# Designing a minibinder against a bacterial DUF5069 domain-containing protein

Target sequence: MTPEQKLALHALDLTQSSPRGPREMLGGLVIAARTLDKGRAFLLEQNGEYNFGGLLDMYLLDFIGLTLDQFREQISTGASDDEMAIWLKKQTSNKESIEIIRWNNQMRDKRLSELPDKSQMFLEEYVPRVIPANRRVYCWFDVYDIEEGRI

Starting binder: SLREDLISELEEMMEMAYDVIQQTRKKRGRAKEALKELKEILSKVSSSPVTEELIEAAEEVMRKILHLAFHKQ

Computed backbone of the complex, before any changes:
């Protein structure tokens, strides 16, 4: 199969569904499954309203030490989830496992108040509009998971 | 100063709008339109008194760009 055919096999149509949630792990990293879904869809022009390369994605890529272009290039090979997981393990092989564990927990625990000012300004207006008043938002990942129906 | 702070803020928002253009095709038209509005506001902020009306116009376009940049990450 060509790289393009393999990519089409793995990609989601994000005009019809949400990507995987930010808590879903790939290669031992939170966010990575979501960023992969968005990157695959982006390359096939199926990402809809989902931004590839925004703040969430850049937290992941900055931790690994990758640019968005480097990550996009790897996705373009048509790599499967298993192949991407192996590749991500290689890209983080210079990190101690406790470093990775701490980063995952930092991201899981990230409160809205810990985000950059502009993201907080957006969320202050956005959360009351789209999150039902009887639901509690404890951290940034909750906003994605509540809105997208995972929790 | 108020003027310098507002110019800096508007320039940051222009960079954010450019980034959205590269992140998704669906938002590209809206991001380009918001960028045009920012350029007009930045011109006025640079060359005329900073009025409450000008600040409100800047805030409105900044809200549009924040939505484009942070919605659906």
């Amino acid at each position: 199969m060509t790289p393009e055919q393999k990519l089409a096999l793995h990609a989601l149509d994000l005009t019809q569904s949400s990507p995987r949630g930010p808590r879903e792990m790939l290669g031992g990293l939170v966010i990575a499954a979501r960023t992969l879904d968005k990157g695959r869809a982006f390359l096939l022009e199926q990402n809809g309203e989902y931004n590839f390369g925004g703040l969430l994605d850049m937290y992941l890529l900055d931790f690994i030490g990758l640019t968005l272009d480097q990550f996009r290039e790897q996705i373009s090979t048509g790599a499967s989830d298993d192949e991407m997981a192996i590749w991500l393990k290689k890209q983080t092989s210079n990190k101690e496992s406790i470093e990775i564990i701490r980063w995952n927990n930092q991201m899981r625990d990230k409160r809205l108040s810990e985000l950059p000012d502009k993201s907080q300004m957006f969320l202050e207006e956005y959360v009351p509009r789209v999150i039902p008043a009887n639901r509690r938002v404890y951290c940034w990942f909750d906003v994605y998971d509540i809105e997208e129906g995972r929790i | 100063s108020l003027r310098e702070d507002l110019i800096s803020e508007l320039e940051e928002m222009m960079e954010m709008a450019y980034d959205v253009i590269q992140q998704t095709r669906k938002k590209r038209g809206r991001a380009k339109e918001a960028l045009k509005e920012l350029k007009e506001i930045l011109s006025k902020v640079s060359s005329s008194p900073v009025t409450e009306e000008l600040i409100e116009a800047a805030e409105e376009v900044m809200r549009k760009i924040l939505h484009l940049a942070f919605h659906k990450q």

Every structure and every gain, loss or tie described here was estimated by computation, not measured.

## Methionine 13 to leucine, phenylalanine 70 to histidine

Versus the parent, here the starting binder, this candidate was probably an equally good binder, and it was not kept. In helix 1, Leu13 lay against target Lys118 as methionine had. In helix 3, His70 gave up contact with target Leu55 and Lys118, but still touched Phe122 and gained a hydrogen bond to Ser119. The polar bond may have offset the lost packing.

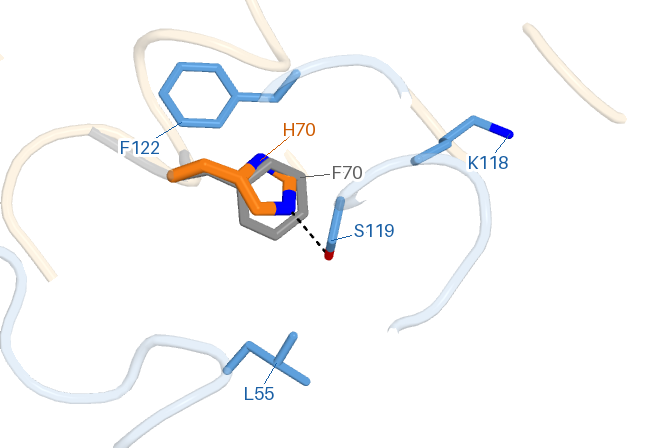
Phenylalanine 70 to histidine near target Leu55, Lys118, Ser119 and Phe122, with the old side chain gray, the new one orange and target residues blue. Only one of the repeated predictions is pictured each time, with dashes for its possible hydrogen bonds; a bond that most other predictions lack is treated as absent in the text.

## Glutamate 9 to arginine, leucine 68 to glutamine, alanine 69 to glutamate

These swaps appeared highly detrimental to predicted binding. Arginine in helix 1 removed Glu9's salt bridge to target Lys118 and put a like charge nearby. Positions 68 and 69, in helix 3, kept their backbone hydrogen bonds to target Asn51, but binder Gln23 lost some of its hold on that target loop. Any of the swaps could have been responsible.

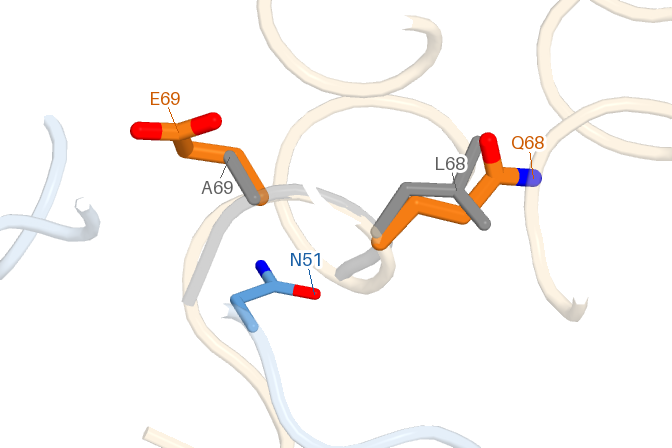
Leucine 68 to glutamine and alanine 69 to glutamate beside target Asn51.

## Leucine 66 to methionine, alanine 69 to isoleucine

This candidate was predicted to be a much worse binder than the parent. Leu66, in helix 3, had touched target Lys118 and Met121, whereas methionine reached only Lys118. Ile69 kept the backbone bond to target Asn51, but its branched bulk may have disturbed the fit. Binder Met16 and Gln73 also lost packing.

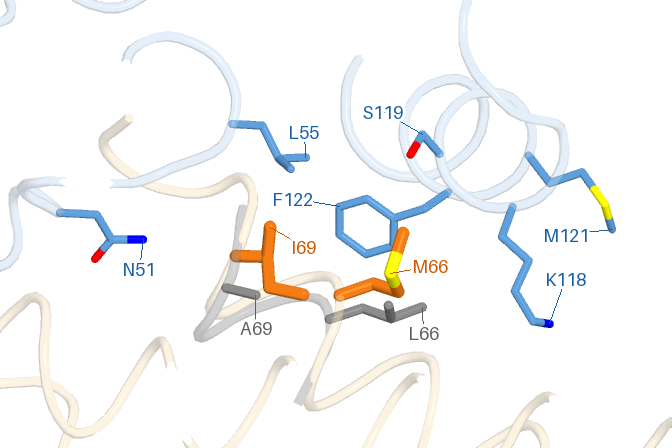
Leucine 66 to methionine and alanine 69 to isoleucine near target Asn51, Lys118 and Met121.

## Methionine 13 to alanine, alanine 17 to glycine, glutamate 59 to asparagine

The binder with these swaps was expected to bind more avidly than the parent, and it became the new parent. Ala13 only grazed target Lys118, where methionine had packed. Positions 17, in helix 1, and 59, in helix 3, had no steady target contact before or after. The contacts did not explain the gain.

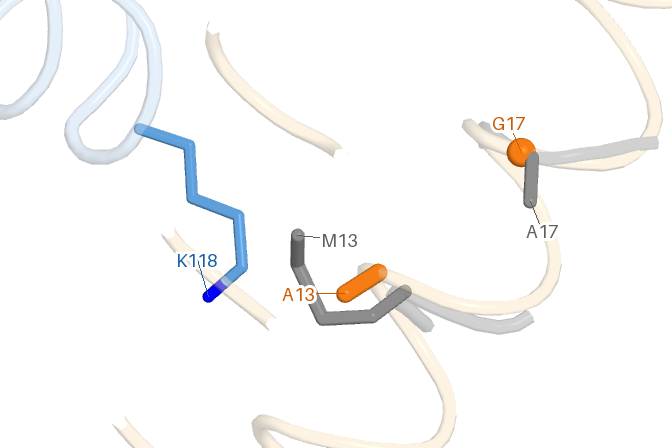
Methionine 13 to alanine and alanine 17 to glycine, with target Lys118.

## Threonine 24 to asparagine, lysine 32 to glutamate

Versus the parent, this variant was probably the stronger binder, and both swaps were carried forward. Thr24, in the loop after helix 1, had hydrogen-bonded to target Asn47 and the Gly48 backbone. Asn24 bonded to the backbone of target Gly48, Glu49 and Tyr50, and both bonded to and packed against Asn51.

An amide can donate and accept hydrogen bonds, which suits a loop with exposed backbone. Position 32, in helix 2, made no steady contact, so Asn24 was the likelier contributor, though it was not tested alone.

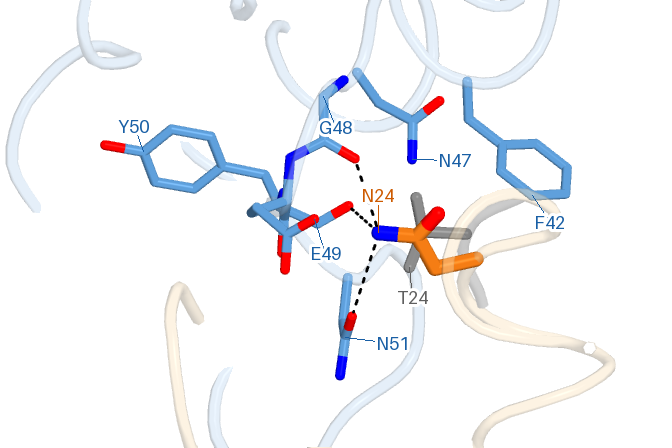
Threonine 24 to asparagine beside the target loop from Asn47 to Asn51.

## Phenylalanine 70 to glutamine, glutamine 73 to tyrosine

This pair appeared very damaging to modelled binding. The terminal Gln73 had hydrogen-bonded to target Tyr144 and the backbone of Leu55 and Leu56, packing against all three, while its own backbone bonded to Arg34 and Lys38. Tyrosine retained only the Arg34 bond. Gln70 made the same contacts as the histidine tolerated earlier, which cast more suspicion on position 73.

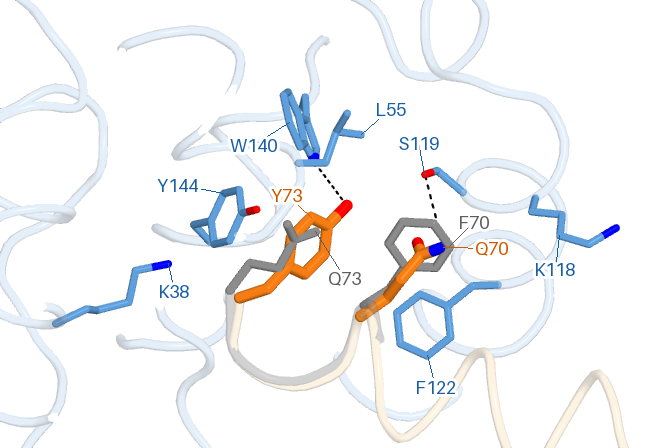
Glutamine 73 to tyrosine and phenylalanine 70 to glutamine near target Lys38, Leu55, Phe122 and Tyr144.

## Asparagine 24 to methionine, lysine 26 to glutamate

The prediction made this candidate a far poorer binder than the parent. Met24 still touched target Asn51, but its nonpolar side chain replaced none of asparagine's hydrogen bonds. Neighboring binder Gln23 also lost bonds to target Asn51 and Phe52. Glu26, in helix 2, still rested on target Gly48, although its charge may have been unwelcome near Glu49.

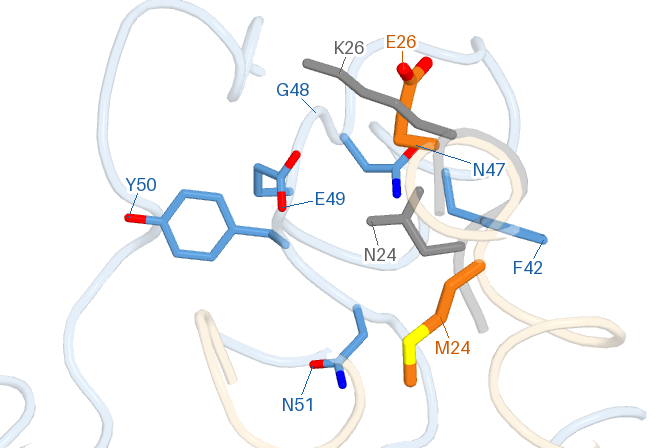
Asparagine 24 to methionine and lysine 26 to glutamate near target Gly48, Glu49 and Asn51.

## Lysine 27 to serine, lysine 72 to serine

With these swaps, the binder was expected to bind much less avidly. Lys27, in helix 2, had packed and hydrogen-bonded at target Glu49 and Asn51, a region the short serine hardly reached. In the binder's tail, Ser72 kept a backbone bond to target Asn51 but lost lysine's packing on Glu49 and Tyr50 and its salt bridge to Glu147. The binder also settled into a different pose.

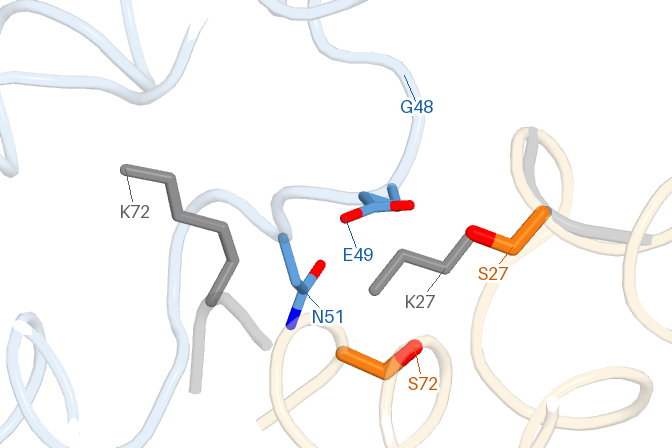
Lysine 72 to serine and lysine 27 to serine near target Gly48, Glu49 and Asn51, with the old binder laid onto the new pose.

## Glutamine 22 to glutamate, asparagine 24 to valine

Against the parent, this variant was probably much the weaker binder. Position 22, in helix 1, only brushed target Phe42 with either side chain. Val24 packed against target Glu49 and Asn51 but could not make asparagine's hydrogen bonds, and binder Gln23 lost its backbone bond to target Phe52. Nonpolar contact seemed a poor substitute here.

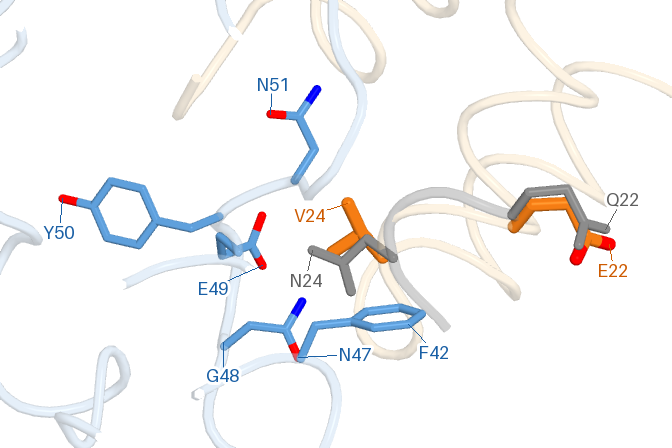
Asparagine 24 to valine and glutamine 22 to glutamate near target Phe42, Glu49 and Asn51.

## Asparagine 24 to leucine, leucine 66 to aspartate

The combination appeared severely detrimental to predicted binding. No reliable bound arrangement emerged, so new contacts could not be read. Chemically, Leu24 removed the amide that had held the target loop, while Asp66 put a short, charged group where leucine had met target Lys118 and Met121.

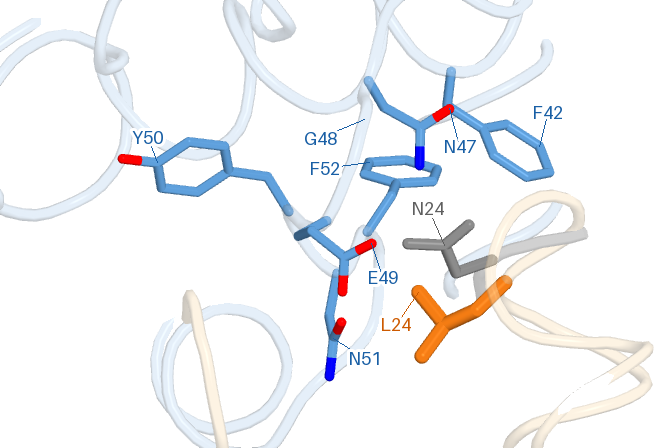
Asparagine 24 to leucine, with target residues Asn47 to Phe52.

## Glutamate 9 to tryptophan, lysine 27 to glutamine, glutamine 73 to phenylalanine

This candidate was modelled as a much worse binder than the parent. Trp9 gave up the salt bridge to target Lys118, and Gln27 scarcely reached target Glu49. Phe73 packed against target Trp140 and Tyr144, but lost glutamine's side-chain hydrogen bonds. Aromatic packing apparently could not cover polar losses at three sites.

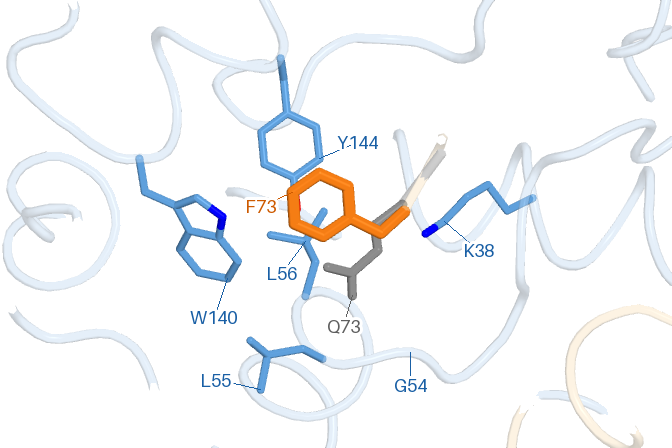
Glutamine 73 to phenylalanine near target Leu55, Leu56, Trp140 and Tyr144.

## Alanine 13 to phenylalanine, lysine 27 to arginine, leucine 68 to tyrosine

The binder carrying these swaps was expected to bind far less avidly. Phe13 packed against target Lys118, while binder Glu12 stopped doing so. Arg27 gained a salt bridge to target Glu49 but let go of Asn51, hinting that positive charge alone was not enough. Tyr68 kept its backbone bond to target Asn51, though either new ring might have added crowding.

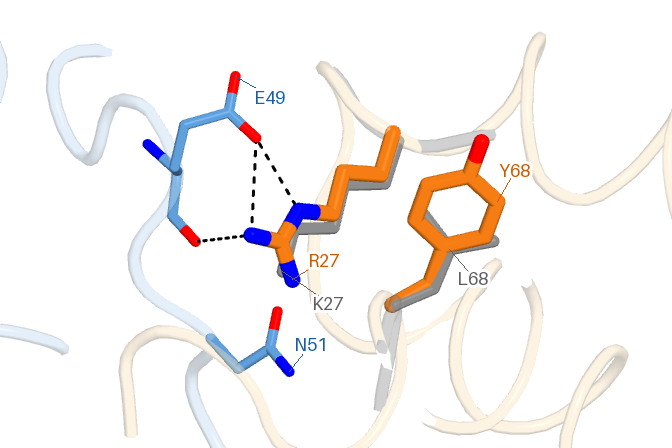
Lysine 27 to arginine and leucine 68 to tyrosine near target Glu49 and Asn51.

## Glutamate 12 to tyrosine, phenylalanine 70 to methionine, lysine 72 to arginine

Versus the parent, this variant was probably the weaker binder. Tyr12, in helix 1, still touched target Lys118 but could not form glutamate's salt bridge. Met70 kept target Ser119 and Phe122 while losing Leu55 and Lys118, with no hydrogen bond in exchange. Arg72 reproduced lysine's contacts, making it the least likely cause.

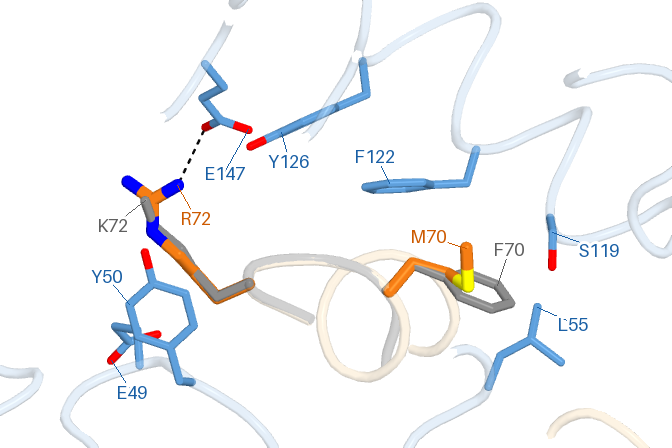
Lysine 72 to arginine and phenylalanine 70 to methionine near target Glu49, Leu55, Phe122 and Glu147.

## Lysine 27 to serine, phenylalanine 70 to tyrosine

These swaps appeared detrimental to computed binding. Tyr70 preserved the ring's packing against target Leu55, Lys118, Ser119 and Phe122. Ser27 had no steady target contact, so the loss of lysine's reach to target Glu49 and Asn51 was the more plausible explanation.

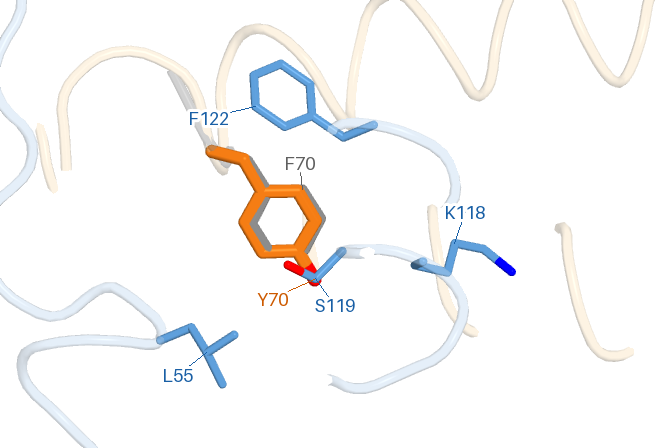
Phenylalanine 70 to tyrosine among target Leu55, Lys118, Ser119 and Phe122.

## Glutamine 22 to proline, asparagine 24 to tyrosine

This candidate was predicted to be a far worse binder than the parent. Tyr24 touched target Asn51 and bonded to the Gly54 backbone, but abandoned asparagine's network. Binder Gln23 again lost bonds to target Asn51 and Phe52. Pro22 made no steady contact and, lacking a backbone NH, may have distorted the end of helix 1.

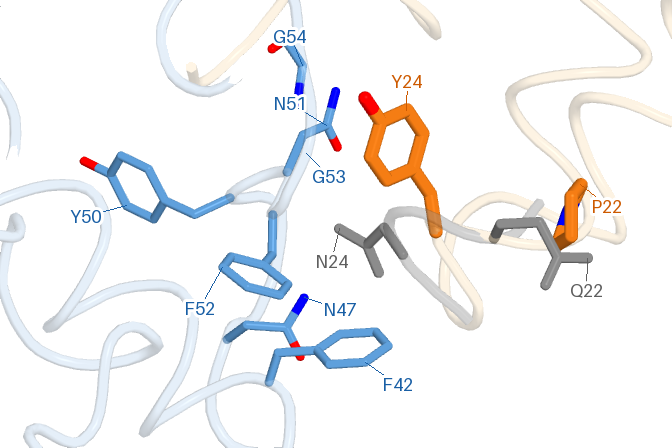
Asparagine 24 to tyrosine and glutamine 22 to proline near target Phe42, Asn51 and Gly54.

## Phenylalanine 70 to tyrosine, lysine 72 to glycine

This variant was expected to bind about as avidly as the parent, which stayed in place. Tyr70 again matched phenylalanine's contacts. Gly72 lost the packing on target Glu49 and Tyr50 and the salt bridge to Glu147, yet kept the backbone bond to Asn51. The side chain at 72 therefore seemed dispensable in this setting.

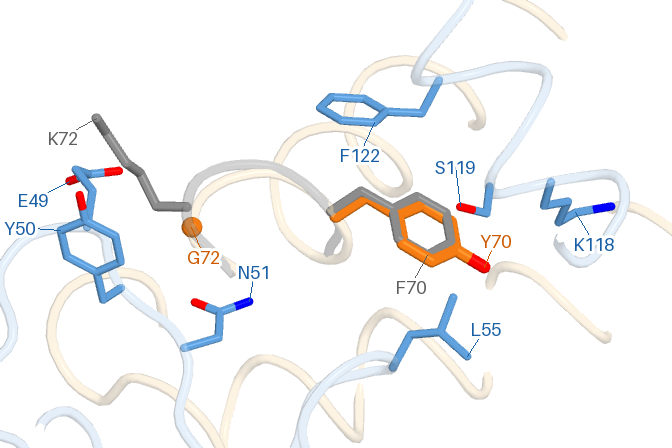
Phenylalanine 70 to tyrosine and lysine 72 to glycine near target Glu49, Tyr50, Asn51 and Phe122.

## Glutamate 12 to glutamine, histidine 67 to tryptophan, histidine 71 to methionine

Compared with the parent, this was probably an equally good binder, and it was not adopted. In helix 3, His67 had touched only target Phe122, whereas tryptophan also covered Glu125, Tyr126 and Arg129 and hydrogen-bonded to Glu125. Gln12 lost the salt bridge to target Lys118, and Met71, in the tail, kept its packing but lost a hydrogen bond to target Tyr126. Gains and losses may have cancelled.

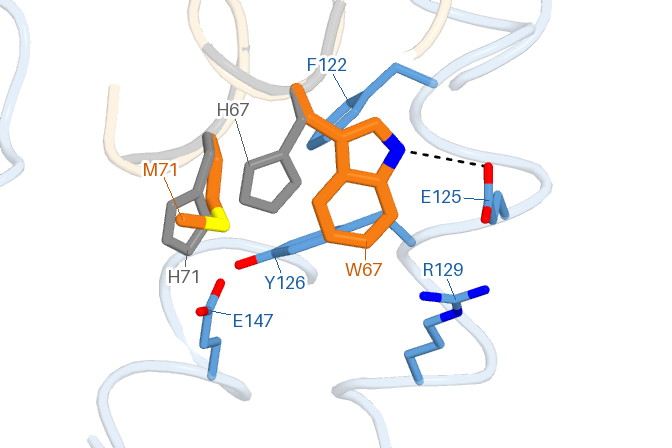
Histidine 71 to methionine and histidine 67 to tryptophan near target Phe122, Glu125, Tyr126 and Arg129.

## Methionine 62 to lysine, leucine 68 to phenylalanine, alanine 69 to proline

These helix 3 swaps appeared harmful to predicted binding. Lys62 packed against target Met121, whereas methionine had only grazed Lys118. Positions 68 and 69 kept their backbone bonds to target Asn51, but binder Gln23 and Lys27 each lost a contact with it. The larger ring or the rigid proline may have shifted the fit.

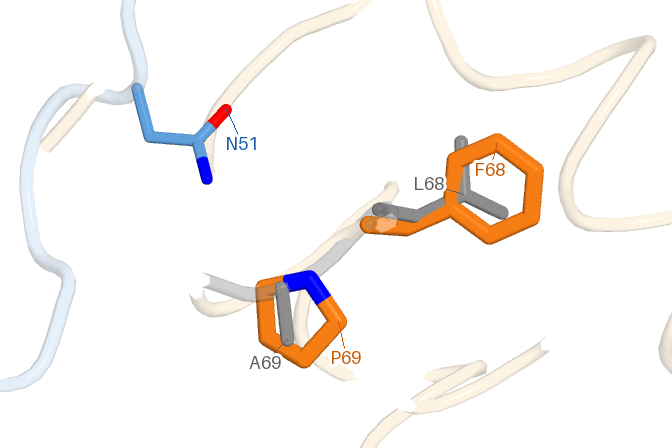
Leucine 68 to phenylalanine and alanine 69 to proline beside target Asn51.

## Methionine 62 to isoleucine, histidine 67 to phenylalanine, phenylalanine 70 to tyrosine

This candidate was modelled as roughly as good a binder as the parent, and it was not kept. Ile62 remained at the fringe of the interface, Phe67 added target Tyr126 to its contact with Phe122, and Tyr70 preserved the existing packing. This surface seemed to accept different rings without rewarding them.

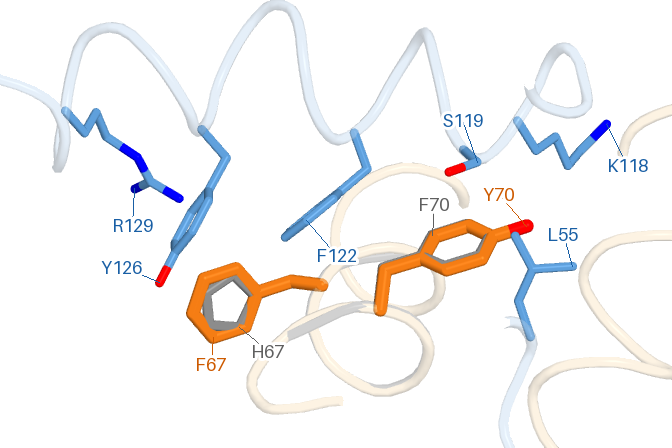
Phenylalanine 70 to tyrosine and histidine 67 to phenylalanine near target Leu55, Phe122 and Tyr126.

## The final design

The best design combined methionine 13 to alanine, alanine 17 to glycine, glutamate 59 to asparagine, threonine 24 to asparagine and lysine 32 to glutamate. It was predicted to bind far better than the starting binder, with a confidently modelled interface.

Final sequence: SLREDLISELEEAMEMGYDVIQQNRKKRGRAEEALKELKEILSKVSSSPVTEELIEAANEVMRKILHLAFHKQ

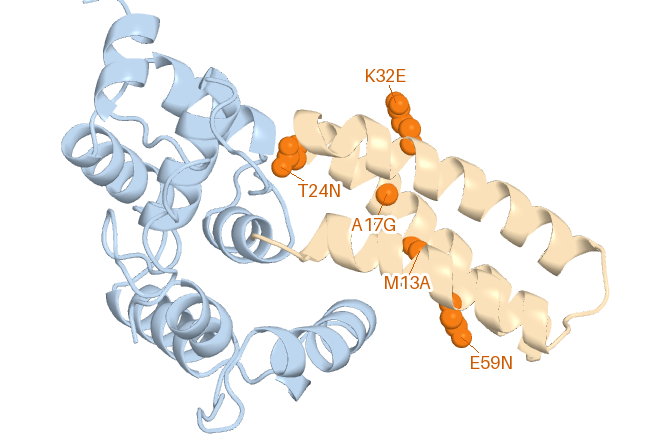
The final complex, with the target pale blue, the binder pale orange and side chains that differ from the start as orange spheres.

## What this target wants from a binder

The predictions favored precise hydrogen bonding to the target loop from Gly48 to Gly53, supplied by binder Gln23, Asn24 and Lys27 and the backbone of positions 68, 69 and 72. At the binder's end, they favored Gln73, whose amide reached target Leu55, Leu56 and Tyr144.

Against the target helix bearing Lys118 and Phe122, they favored binder Leu66 and a ring at 70, with tyrosine seemingly as suitable as phenylalanine. Glu9 and Glu12 complemented the charge of target Lys118, though the latter seemed replaceable. Binder positions 67, 71 and 72 also allowed some variety.

The predictions disfavored nonpolar or aromatic residues at 24, aromatics at 73, and every candidate that replaced Glu9, Lys27, Leu66, Leu68 or Ala69. Because swaps always came in groups, these preferences remained inferences about individual positions.